Client: My target is a PadR family transcriptional regulator from Eubacteriales: MKFDKNMTSVGTSLLILHLLEKADMYGYQIISELAQRSNHVFEFQEGTLYPVLHSMQKDKYIESYSVKAENGRLRKYYKITDRGIRQLSSKKKEWRIFSSAMESMMGGTV

The starting design is an 86-residue minibinder: MSSEEIERRLVENADRLFESVGATKEERDRIYRILREAGQSSEKVLKEFMEAFYEILKGKMNEEHRRRLQNMYMYVYSALVAAFLN

A model of the two together, with the target as the first chain:
Amino acid sequence: MKFDKNMTSVGTSLLILHLLEKADMYGYQIISELAQRSNHVFEFQEGTLYPVLHSMQKDKYIESYSVKAENGRLRKYYKITDRGIRQLSSKKKEWRIFSSAMESMMGGTV
Amino acid sequence: MSSEEIERRLVENADRLFESVGATKEERDRIYRILREAGQSSEKVLKEFMEAFYEILKGKMNEEHRRRLQNMYMYVYSALVAAFLN
């Protein structure tokens, strides 16, 4: 059974925007911070994270820049944009309403 | 909402669905073992639990049961995301 990929993609993008609001991060750092801050509730692999990052870049919620790392290779950092900040703020409210509605629908118990 | 409360609500809703589909005690125990062996709830463990539910019980499920299982997943996922954003 496949669960709704659109909603999990939206949820994942909000997690990423929430992190990037605090600091610019490279891909491995995003994976590590998601795992640590969520107490391992959210554990992503590169193969699942980078497609979401590319989609968020296309939508202009984030942008990237390269910095030379200690080993001489370029490291790609992601930065939230003004559009991304507005998306995060708007979607946090919508997500809380959605979560509340789902809880009501499932509950009916104490 | 804490991760422990989210798990408790998952179990409560799963129990109702198990009864509705006519799951045997053995089928229920096999599916619940995934949560117990994982320790802390995670998005991956949640998916594994719901996939096991479907795979073990799909022959007993109608369309209403499938919709309820999907809603149960979306509830837990949305609560986990909301907790992180807080």

How does it sit?

Consultant: Mainly through helix 4. Binder Y77, S78 and V81 meet target W95, while binder F84 and L85 lie around target H18. Helix 3 reaches the target's N-terminus and its V41–F42 loop, and helix 1 meets target E103 and M106. All structures and binding outcomes here are computed predictions, not measurements. Each round is compared with the template, the best design so far.

Client: What would you expect the mutation E43L to do to binding, if anything?

Consultant: Probably nothing, by the prediction, so the template stays. Either residue at this helix 3 position rests against target F42 and hydrogen-bonds to target V41. That bond joins the backbones, which may explain why the side chain can change.

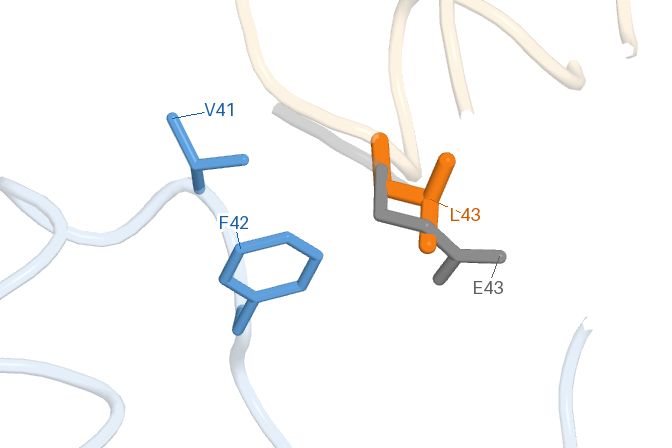
E43L beside target V41 and F42, with the old side chain gray, the new one orange and target residues blue. The close-ups each come from a single predicted structure, whose polar contacts are dashed; the text counts only contacts that most of the models share.

Client: Say what E55W does to the interaction.

Consultant: It greatly loosens the predicted interaction. E55, in helix 3, only grazes target M1, and the variant has no reliable placement. So slight a contact doesn't explain the loss.

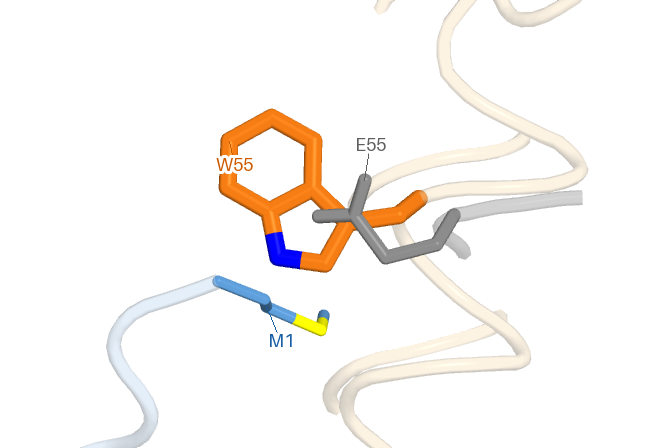
E55W with target M1.

Client: After L85Y, does the binder hold on more or less avidly?

Consultant: Far less avidly, the model suggests. L85, at the end of helix 4, nestles against target L14, H18 and K92. With tyrosine no dependable binding mode emerges, perhaps because its larger, polar-tipped ring fits poorly.

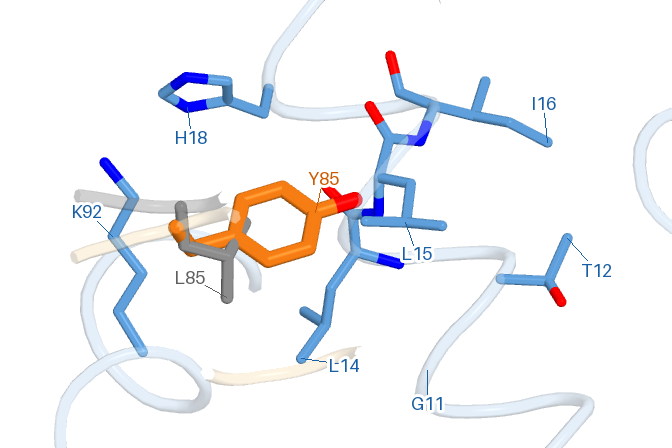
L85Y laid onto the template's pose, with target residues including L14, H18 and K92.

Client: Claim: the F84V variant and the template bind about equally. True or false?

Consultant: False; the variant is predicted to bind worse. F84, in helix 4, lies among target L15, H18, L19, L34, R37, S38 and F42. Valine probably cannot fill that largely hydrophobic pocket, and the variant's placement is uncertain.

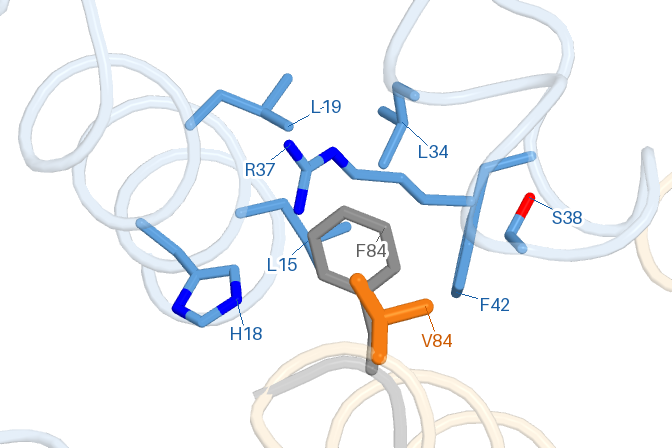
F84V among target L15, H18, L19, L34, R37, S38 and F42.

Client: What's the likely effect of L85N?

Consultant: A large loss in predicted binding, with no settled pose. Asparagine is close to leucine in size, but its polar amide is presumably a poor partner for target L14 and the hydrocarbon stretch of target K92.

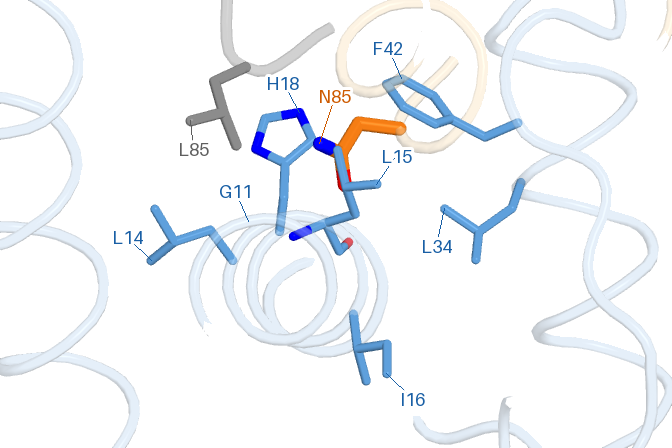
L85N laid onto the template's pose, with target residues including L14, L15 and H18.

Client: What would you expect from L85V?

Consultant: Weaker predicted binding, though the drop is milder than with tyrosine or asparagine. The pose is again unreliable. Valine stays hydrophobic but may be too short to span target L14, H18 and K92.

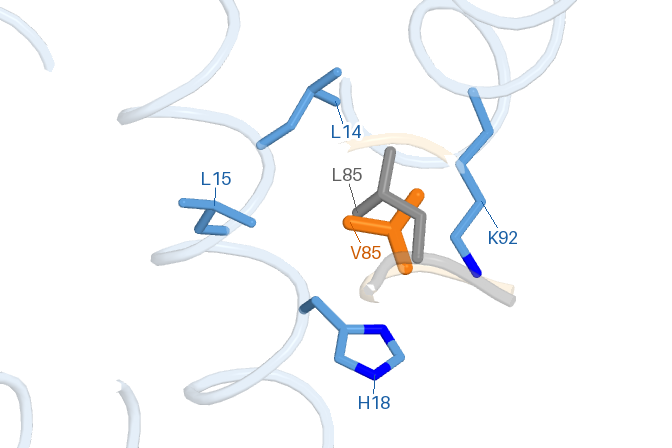
L85V with target L14, L15, H18 and K92.

Client: Tell me what L80Y does to the interaction.

Consultant: It sharply loosens the modelled interaction. L80, in helix 4, leans on target V41 and F42. Tyrosine may crowd that loop, although the variant cannot be placed well enough to tell.

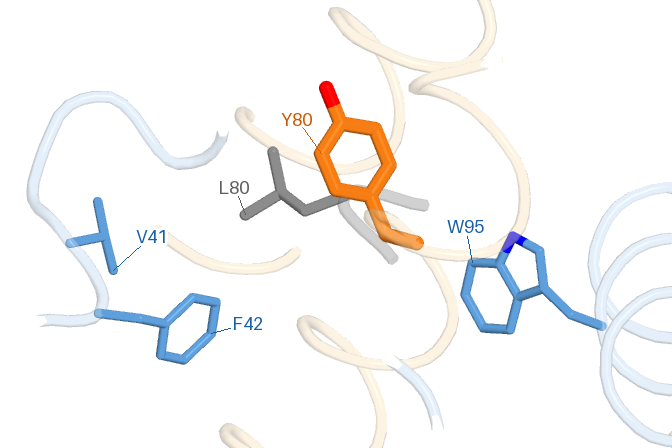
L80Y with target V41, F42 and W95.

Client: With L85Q, is binding more or less avid?

Consultant: Much less avid in the prediction, with no trustworthy pose. Glutamine has the length to reach where leucine meets target L14, H18 and K92, so its polarity is the likelier problem. Together, the replacements suggest that both shape and hydrophobicity matter here.

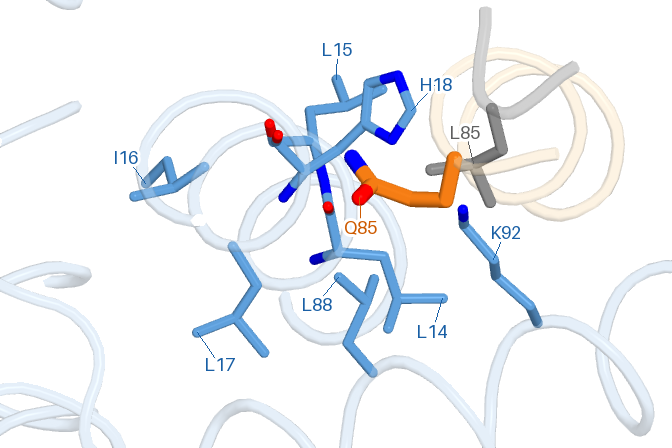
L85Q laid onto the template's pose, with target residues including L14, H18, L88 and K92.

Client: True or false: S78L binds about as well as the template?

Consultant: False; it is expected to bind far worse. S78, midway along helix 4, sits against target W95, F98 and S99, and its backbone hydrogen-bonds to that tryptophan. Leucine yields no clear pose, plausibly because the helices approach too closely to admit it.

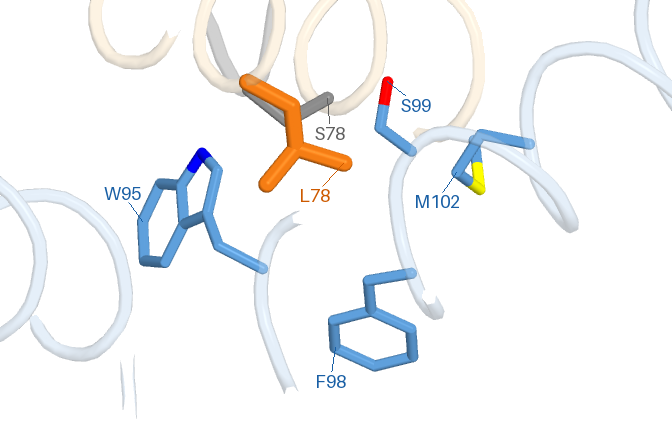
S78L with target W95, F98, S99 and M102.

Client: What is A82M likely to do?

Consultant: It brings a predicted gain in binding, and this variant becomes the template. A82, in helix 4, only brushes target W95 and S99, whereas methionine settles against target W95 and R96. Its long, flexible side chain seems to cover surface that alanine cannot reach. The gain comes even though binder Y77 loses its hydrogen bond to the backbone of target T12, and binder V81 loses contact with target G11.

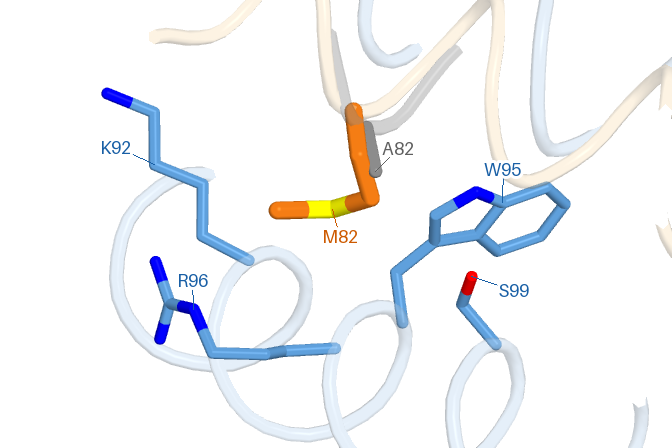
A82M with target K92, W95, R96 and S99.

Client: How would you expect A79L to affect binding, if at all?

Consultant: It is predicted to strengthen it, so A79L joins A82M in the template. A79, in helix 4, skims target S99, yet leucine makes no lasting target contact. Meanwhile binder Q70 shifts from target M1 to F3. These contacts don't clearly explain the gain; leucine might help the binder's own packing.

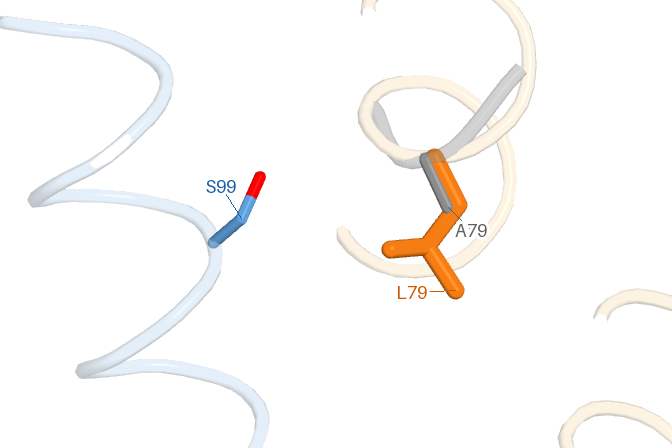
A79L with target S99.

Client: Say what Y54R does to the interaction.

Consultant: It loosens the predicted interaction severely. Y54, in helix 3, lies against target M1, while arginine finds no stable partner on the target. An aromatic face probably suits methionine better than a charged group does. Elsewhere, binder F84 gains contact with target F42, and binder Y77 loses target M7.

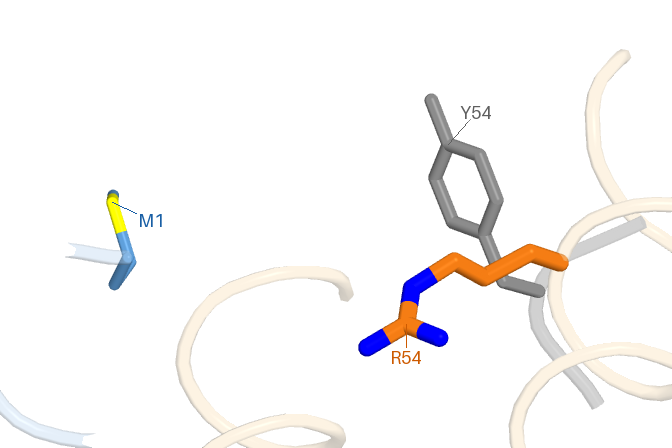
Y54R with target M1.

Client: After M72A, does it bind more or less avidly?

Consultant: Far less avidly, as modelled. M72, early in helix 4, presses against target M106. Alanine presumably gives up that hydrophobic contact, and no convincing pose remains.

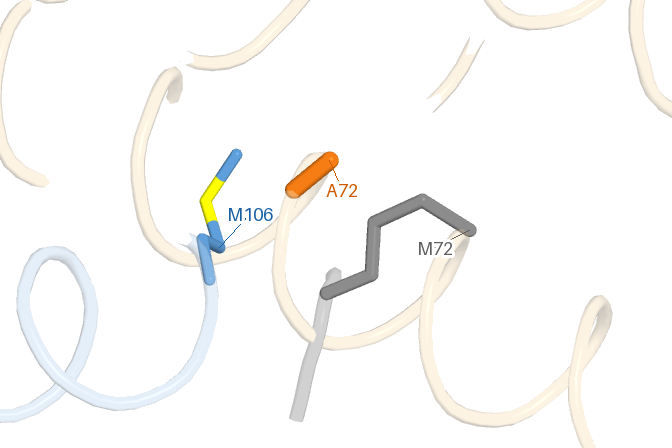
M72A with target M106.

Client: Claim: N86Y and the template bind about equally. True or false?

Consultant: True, about equally in the prediction, so N86 stays. In the template, this last binder residue only grazes target R96. Tyrosine lies against target K92 and R96, but contacts between a chain end and flexible side chains may be worth little.

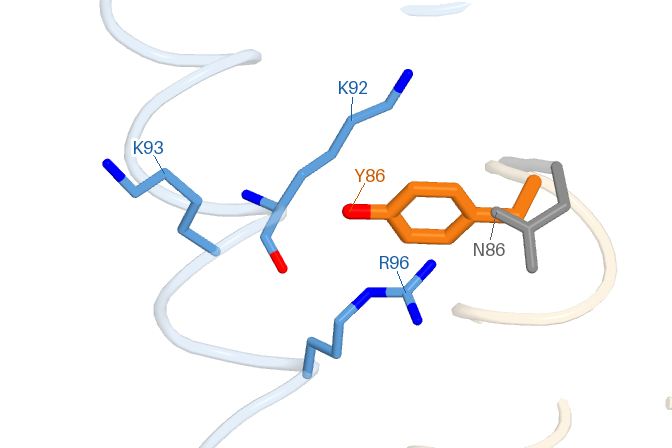
N86Y with target K92, K93 and R96.

Client: What's the likely effect of M82H?

Consultant: A large loss in computed binding. Methionine's packing against target W95 and R96 dwindles to a glancing touch, suggesting that a rigid, polar ring cannot follow that surface. Binder Y77 also loses target M7. Binder S78 gains a backbone hydrogen bond to target W95, and binder L80 and F84 pick up target F42, evidently without compensating.

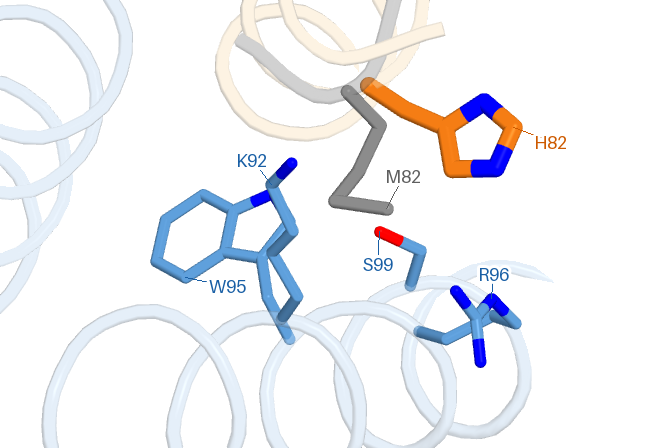
M82H with target K92, W95, R96 and S99.

Client: What would you expect S41L to do to binding?

Consultant: Probably strengthen it, according to the prediction, and the mutation is kept. In the loop before helix 3, serine and leucine alike make only marginal contact with target V41. Binder M82 gains contact with target K92, so the effect may be indirect, but the local contacts don't explain it.

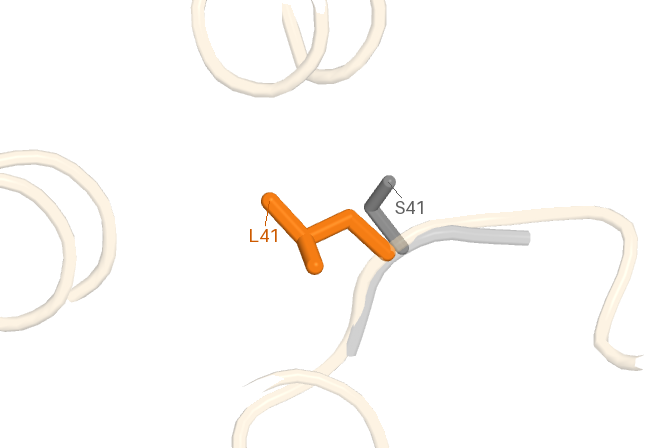
S41L, with no target residue close enough to be drawn.

Client: Which design is best overall?

Consultant: The one carrying S41L, A79L and A82M, which has a confidently modelled interface and is predicted to bind far better than the start: MSSEEIERRLVENADRLFESVGATKEERDRIYRILREAGQLSEKVLKEFMEAFYEILKGKMNEEHRRRLQNMYMYVYSLLVMAFLN

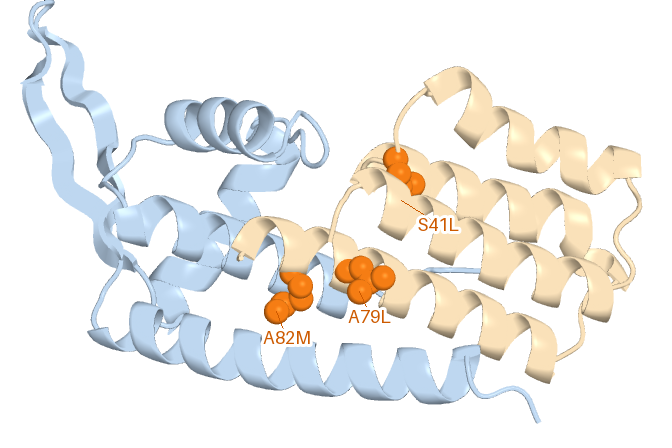
The whole final complex, with the target pale blue, the binder pale orange and side chains that differ from the start as orange spheres.

Client: So what does this target want from a binder?

Consultant: The predictions favor a closely fitted, mostly hydrophobic face on helix 4. That means phenylalanine at binder position 84, leucines at 80 and 85, a small residue at 78, and methionines at 72 and 82 to meet target M106 and W95, respectively. In helix 3, they favor binder Y54 against target M1. Leucines at binder 41 and 79 help for less obvious reasons, while 43 and 86 tolerate the changes tried.

On the same evidence, avoid adding bulk at binder 78, 80 or 85, shortening 72, 84 or 85, and putting polar side chains at 82 or 85, arginine at 54 or tryptophan at 55.